# Helical minibinder contacts on an OsmC family peroxiredoxin

The target is an OsmC family peroxiredoxin from the archaeal class Thermoprotei. Its site combines a helical surface, partly hydrophobic and partly charged, with the N-terminal loop. A 67-residue minibinder lies against it using two helices.

Target sequence: MKLTEIKIPLTHVEGESDSFGKAKITAGQSVFYVKENIMSSAKPGYPSPLEAFLSGLVGCEIIMFQMFASQLDLLGKFSMKVEADGEFEMGEGLKKLNIKYIFRGLSLDEARALLEMVKQSCPVYSTIKKSGVVIEESLVVE

Starting binder sequence: NSFVRTAARIARKFRRNVEEAADRIARGDDTPETRAELRSRIAEYRVGLKVLAGARREDRAARRRRN

Structure prediction before any mutation:
Amino acid sequence: MKLTEIKIPLTHVEGESDSFGKAKITAGQSVFYVKENIMSSAKPGYPSPLEAFLSGLVGCEIIMFQMFASQLDLLGKFSMKVEADGEFEMGEGLKKLNIKYIFRGLSLDEARALLEMVKQSCPVYSTIKKSGVVIEESLVVE
Amino acid sequence: NSFVRTAARIARKFRRNVEEAADRIARGDDTPETRAELRSRIAEYRVGLKVLAGARREDRAARRRRN
Repeated sequence: MKLTEIKIPLTHVEGESDSFGKAKITAGQSVFYVKENIMSSAKPGYPSPLEAFLSGLVGCEIIMFQMFASQLDLLGKFSMKVEADGEFEMGEGLKKLNIKYIFRGLSLDEARALLEMVKQSCPVYSTIKKSGVVIEESLVVE
Repeated sequence: NSFVRTAARIARKFRRNVEEAADRIARGDDTPETRAELRSRIAEYRVGLKVLAGARREDRAARRRRN
């Protein structure tokens, strides 16, 4: 969101590790773990670092959409799902990003307009877009 | 164009939301929290206007391609 009247606090995270392939992340008052899953066959309940990266985008877009929708008295009157698939390459980073937005309870024009507001306001989306990655988006209203 | 009309309707709602928050302060409910709400609503309105402007440009471009 590029708005001079709104100030986003400094964002801080810390990481530490006491075991190979796993890191403890402290984000504000929250703790979660990430685990390497390229070299390991085990799939415990921890996301990979790349999944955690994409989850920040998905979470930001959902929460910002809810903020705009609440101003239209739409909160609780629709459902939203966001799916993101990232094609990463070692050293090159994120090469391609596919985002699918799925709504129920909104018209196509409503979902499209609110989503455009989110994309213009979301700092995570803006950062990824500035990188020059190819972003492909689809919007479905069921 | 239905998308332009929808974007315009949303922008008008956001404008009314700004007016409501400003009126609240003008009536004496003036706290850090109510001022923060007003700033937030102004920010949302500005984004709504930007989306509306984009919708109008897209509509003009589409009409030119048909001619």

Every structure and every change in binding described here is predicted by computation, not measured.

At the start, binder Ile10, Phe14, Val47 and Val51 cover the hydrophobic patch around target Leu72 and Met117. Binder Arg9, Arg46 and Glu58 form salt bridges with target Glu110, Glu5 and Arg112, respectively. Each candidate is made from, and compared with, the working design, meaning the best one so far.

## Aromatic residues of helix 1 and partners in helix 2

The first candidate combines Phe3→Asn and Arg46→Asp, and computed binding goes down. Binder Phe3 normally rests on target Asp109, Arg112 and Ala113, while binder Arg46 pairs with target Glu5. The candidate cannot be placed reliably. Losing the ring and setting an acid beside an acid are both plausible causes.

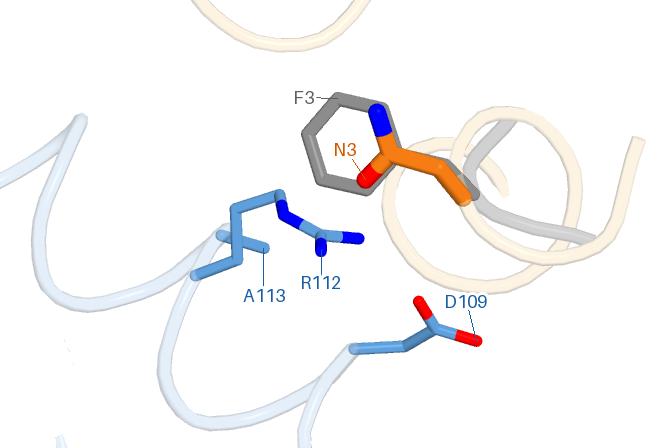
Phe3→Asn, with the old side chain in gray, the new one in orange, and target Asp109, Arg112 and Ala113 in blue. Here and below, any dashes link polar atoms that lie close in one sampled model; only those that persist from model to model count as bonds in the text.

With Phe14→Leu and Gly48→Ala, computed binding goes down. In the working design, Phe14 lies against target Gln71, Leu72 and Met117, and binder Gly48 only grazes that methionine. No trustworthy pose emerges, but leucine may fill this patch less well than a broad ring.

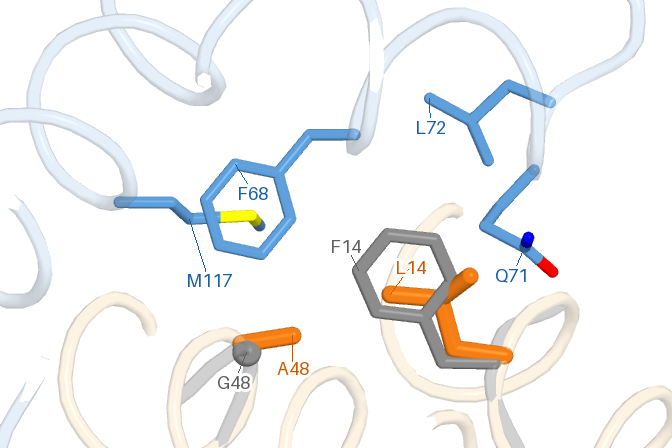
Phe14→Leu and Gly48→Ala laid onto the earlier pose, near target Phe68, Gln71, Leu72 and Met117.

Pairing Phe3→Tyr with Arg46→Gln makes computed binding go up. The tyrosine retains the ring's contacts with target Asp109, Arg112 and Ala113. The glutamine trades the salt bridge for packing and backbone hydrogen bonds at target Met1 and Lys2; an amide suits exposed backbone because it both donates and accepts. The pose shifts, and binder Ile10 leaves target Met117. Either swap could be responsible, and both enter the working design.

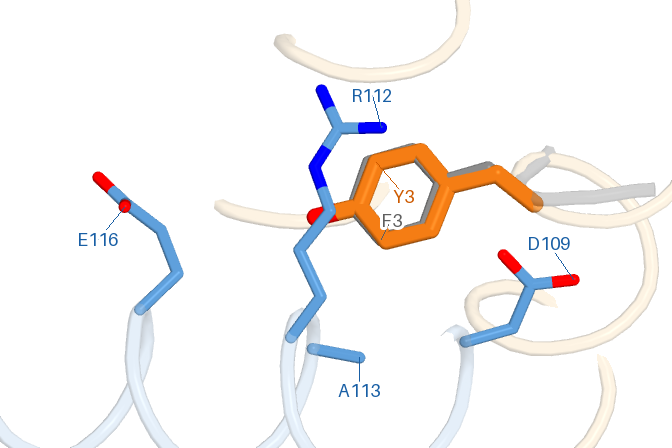
Phe3→Tyr beside target Asp109, Arg112, Ala113 and Glu116.

## Helix 2 along the target's loop and Gln120

Lys50→Ser with Glu58→Ala leaves computed binding about level. Serine preserves the lysine's hydrogen bond to target Gln120, whereas alanine gives up the salt bridge to target Arg112. Binder Ala43 also parts from target Leu3. The bridge appears dispensable here, but neither swap is kept.

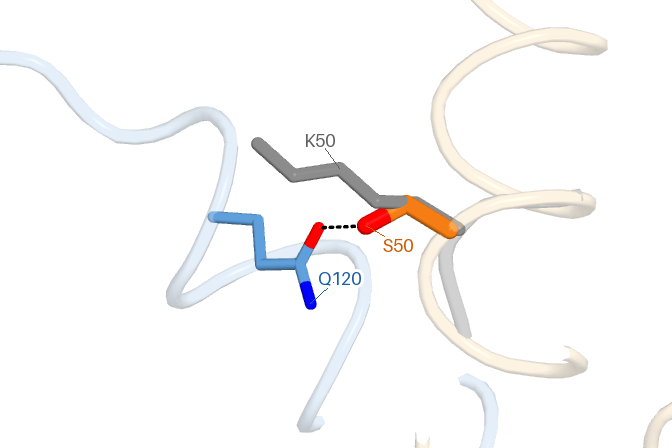
Lys50→Ser beside target Gln120.

When Ala43→Phe is made alone, computed binding goes up. Alanine reaches target Leu3 and Ile6, and the ring extends that contact to Thr4 and Ser121, probably filling space between the target's loop and helix. Elsewhere, binder Ile10 regains target Met117, binder Arg39 meets target Thr4, and binder Arg41 hydrogen-bonds to target Gln71. Phe43 is carried forward.

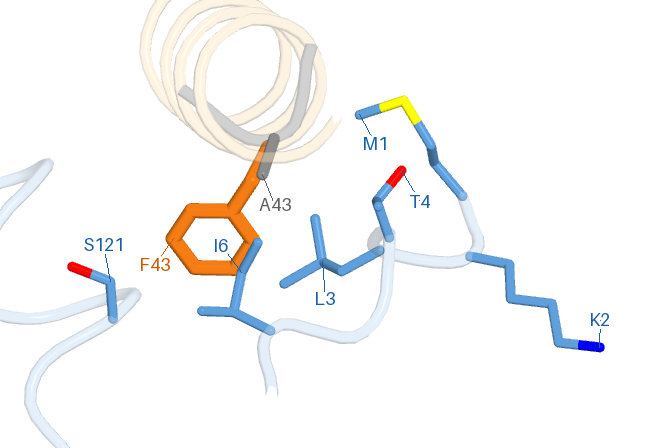
Ala43→Phe among target residues including Leu3, Thr4, Ile6 and Ser121.

## Helix 1 near target Asp109 and Gln71

The single swap Tyr3→Leu sends computed binding down. Leucine still touches target Asp109 and Arg112 but no longer Ala113. A flat ring seems to cover this stretch of helix better than a branched side chain, and Tyr3 stays.

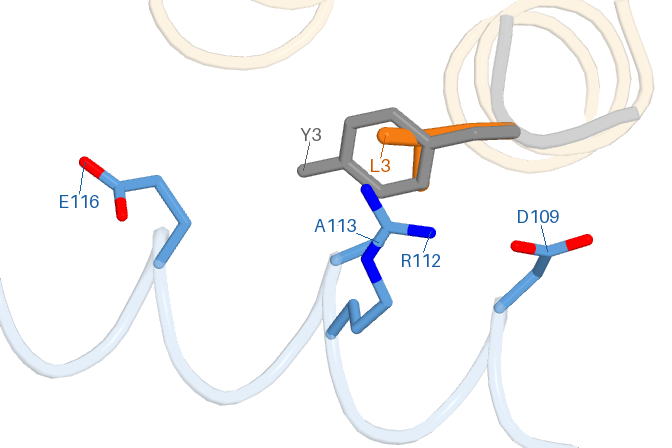
Tyr3→Leu beside target Asp109, Arg112, Ala113 and Glu116.

After Asn17→Asp and Lys50→Ala, computed binding goes down sharply. Aspartate still hydrogen-bonds to target Gln71, though no longer to its backbone as asparagine does. Alanine loses the lysine's hold on target Met1 and Gln120. The binder slides: its Ser2 releases target Asp109, and its Tyr3 moves from target Asp109 and Arg112 to Glu116 and Met117. The original polar contacts may help keep the helices in register.

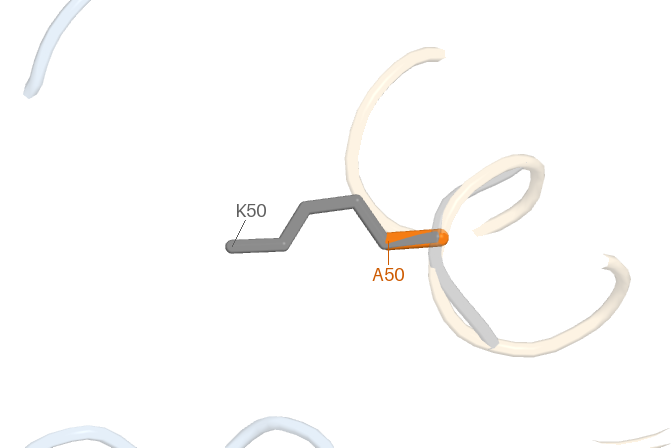
Lys50→Ala with the old binder laid onto the new pose, and no target residue near enough to draw.

## Polar residues of helix 2

On its own, Gln46→Arg leaves computed binding essentially unchanged. Glutamine lies against target Met1, Leu3 and Thr4 and bonds to the loop's backbone, while arginine keeps only a hydrogen bond to Thr4. Neighbouring contacts also lapse, including that of binder Lys50 with target Gln120. The contacts do not explain why this costs so little. The working design retains Gln46.

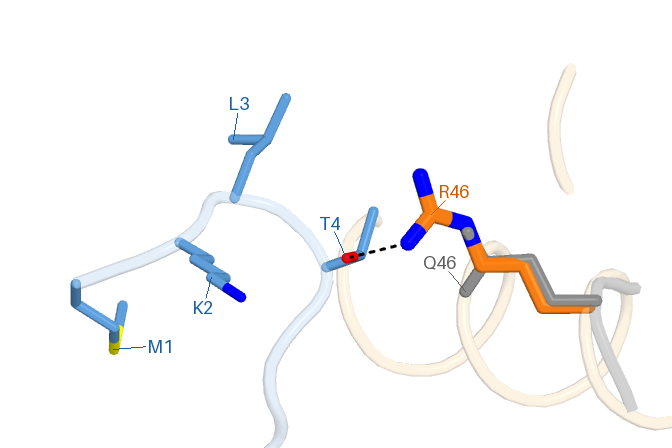
Gln46→Arg beside target Met1, Lys2, Leu3 and Thr4.

For Lys50→Met plus Glu58→Asp, computed binding goes far down. The original residues engage target Met1 and Gln120, and target Arg112, respectively; the new pose is too uncertain to read. Methionine lacks the lysine's hydrogen-bond donor, and aspartate has less reach than glutamate. Since alanine is tolerated at binder position 58, position 50 is the likelier cause.

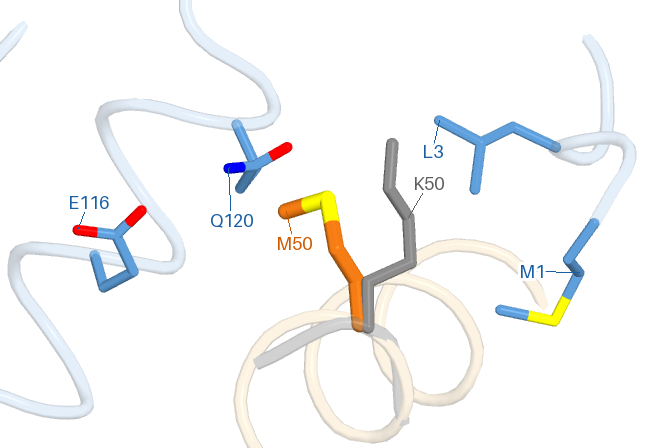
Lys50→Met laid onto the earlier pose, with target Met1, Leu3, Glu116 and Gln120.

Arg39→Met and Arg41→Tyr together bring computed binding down. Where binder Arg39 rests on target Thr4, methionine only brushes Thr4 and Ile6. Tyrosine stays against target Gln71 but lacks the arginine's hydrogen bond. Binder Asn17 and Gln46 also lose their bonds to the backbone of target Gln71 and Lys2, so a thinner polar network may account for the drop.

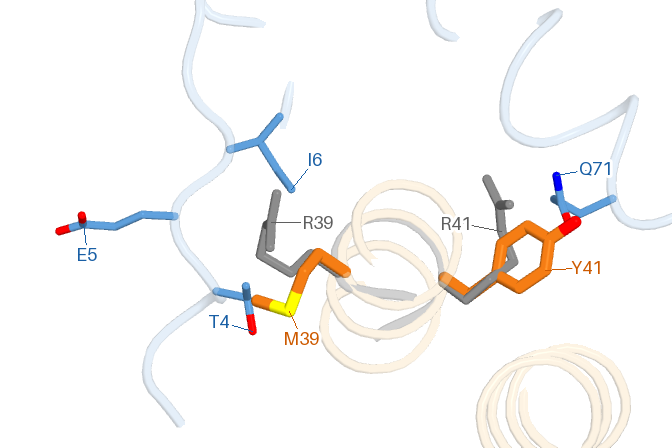
Arg39→Met and Arg41→Tyr near target Thr4, Glu5, Ile6 and Gln71.

The next candidate carries Gln46→Phe and Lys50→Leu, and computed binding goes down steeply. No dependable pose is found. Neither new side chain can make the existing hydrogen bonds to target Lys2, Thr4 or Gln120, which suggests that hydrophobic bulk is a poor substitute along this edge.

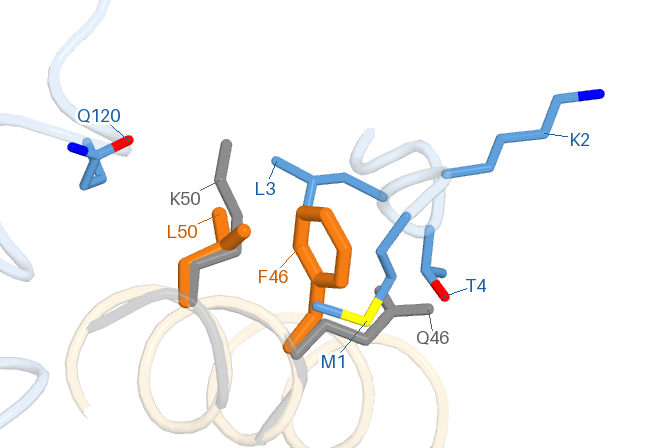
Gln46→Phe and Lys50→Leu laid onto the earlier pose, with target Met1 through Thr4 and Gln120.

## The centre around target Met117

With Asn17→Thr and Val47→Met, computed binding goes down a long way. In the working design, Asn17 bonds to the backbone of target Gln71, and binder Val47 nestles among target Leu3, Phe68 and Met117. The candidate's placement is uncertain. Methionine may be too long for that space, or threonine too short to reach the backbone.

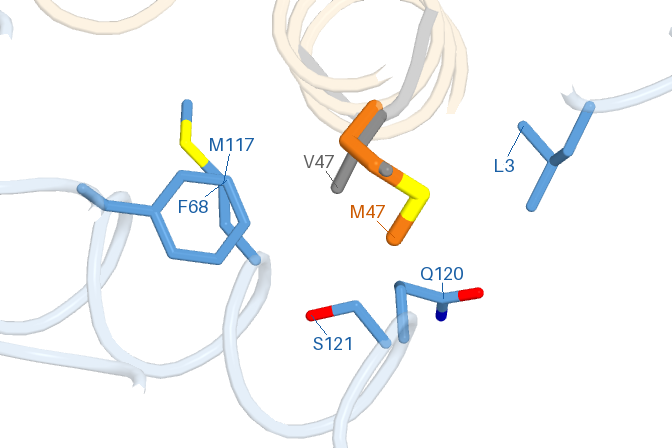
Val47→Met laid onto the earlier pose, among target Leu3, Phe68, Met117, Gln120 and Ser121.

Combining Gly48→Ala with Lys50→Arg takes computed binding up. Alanine's methyl group settles against target Met117, which glycine hardly reaches, and alanine generally favors a helix. Arginine replaces the bond to target Gln120 with one to the backbone of target Met1, and leans on target Leu3. The gain comes even though binder Ile10 loses target Met117 and binder Val47 loses target Phe68. Both swaps are kept, with their separate contributions unknown. Ala48's presence here hints that Phe14→Leu drives the earlier drop for that pair.

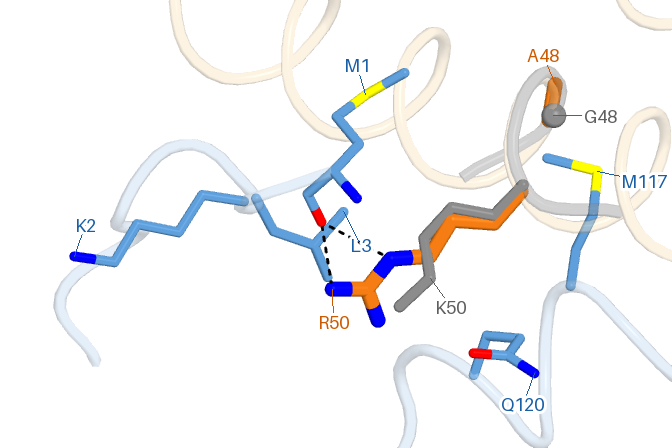
Lys50→Arg and Gly48→Ala beside target Met1, Lys2, Leu3, Met117 and Gln120.

## The charged rim and the hydrophobic patch

Restoring starting residues through Tyr3→Phe and Gln46→Arg makes computed binding go down sharply. The binder adopts a different pose: its ring leaves target Asp109, Arg112 and Ala113 for Met67, Phe68 and Gln71, and the arginine finds no lasting partner. The hydroxyl and amide may together help fix the orientation. The size of the drop is not fully explained, as Gln46→Arg alone is neutral in an earlier working design.

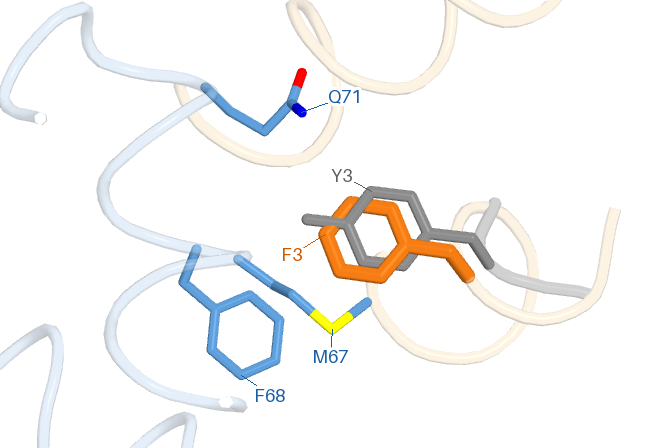
Tyr3→Phe with the old binder laid onto the new pose, near target Met67, Phe68 and Gln71.

Under Ser2→Glu and Glu58→Thr, computed binding goes down. Serine's hydrogen bond to target Asp109 gives way to a negative charge beside that acid, and threonine loses the bridge to target Arg112. Repulsion is the likelier cause, given that the bridge can be spared in an earlier candidate.

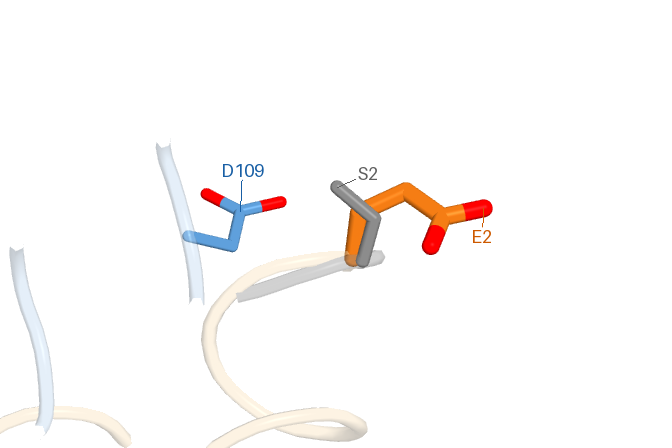
Ser2→Glu beside target Asp109.

Lys13→Glu together with Val47→Phe drives computed binding far down. Glutamate touches target Leu72 as lysine does. The ring keeps the valine's contact with target Met117 but exchanges Leu3 for Gln120 and Ser121. Binder Phe43 loses target Leu3 and Ser121, and binder Gln46 loses target Met1. The ring probably crowds its neighbours, although the charge reversal may contribute.

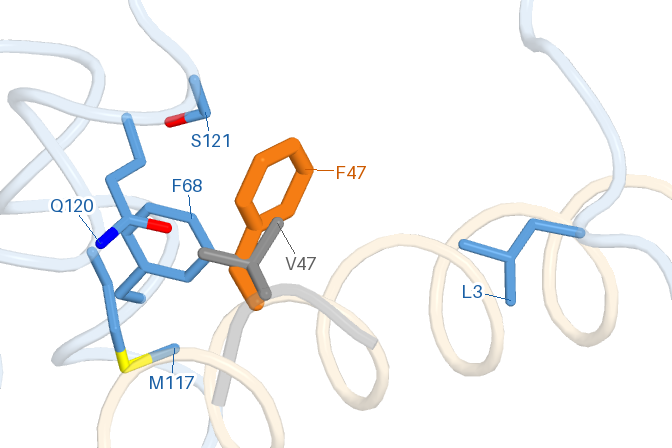
Val47→Phe among target Leu3, Phe68, Met117, Gln120 and Ser121.

## The whole interface

The best design carries Phe3→Tyr, Ala43→Phe, Arg46→Gln, Gly48→Ala and Lys50→Arg. Its computed binding is far above that of the start, and its interface is predicted with confidence.

Final binder sequence: NSYVRTAARIARKFRRNVEEAADRIARGDDTPETRAELRSRIFEYQVALRVLAGARREDRAARRRRN

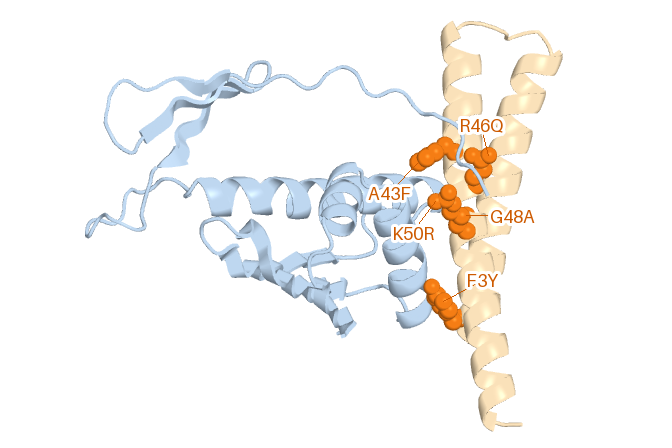
The final complex, with the target in pale blue, the binder in pale orange, and side chains that differ from the start as orange spheres.

The predictions favor aromatic rings at binder position 3, over target Asp109, Arg112 and Ala113, and at position 43, between the target's loop and Ser121. Single swaps support both. Paired swaps suggest, less directly, that target Met117 is best surrounded by binder Phe14 and the compact Val47 and Ala48.

Around that centre, the predictions favor hydrogen-bonding side chains: binder Ser2 facing target Asp109, binder Asn17 facing target Gln71, and binder Gln46 and Arg50 along the target's N-terminal backbone. The changes to avoid in the binder, each seen only alongside another swap, are acids at positions 2, 17 and 46, larger residues at 47, and nonpolar side chains at 46 or 50.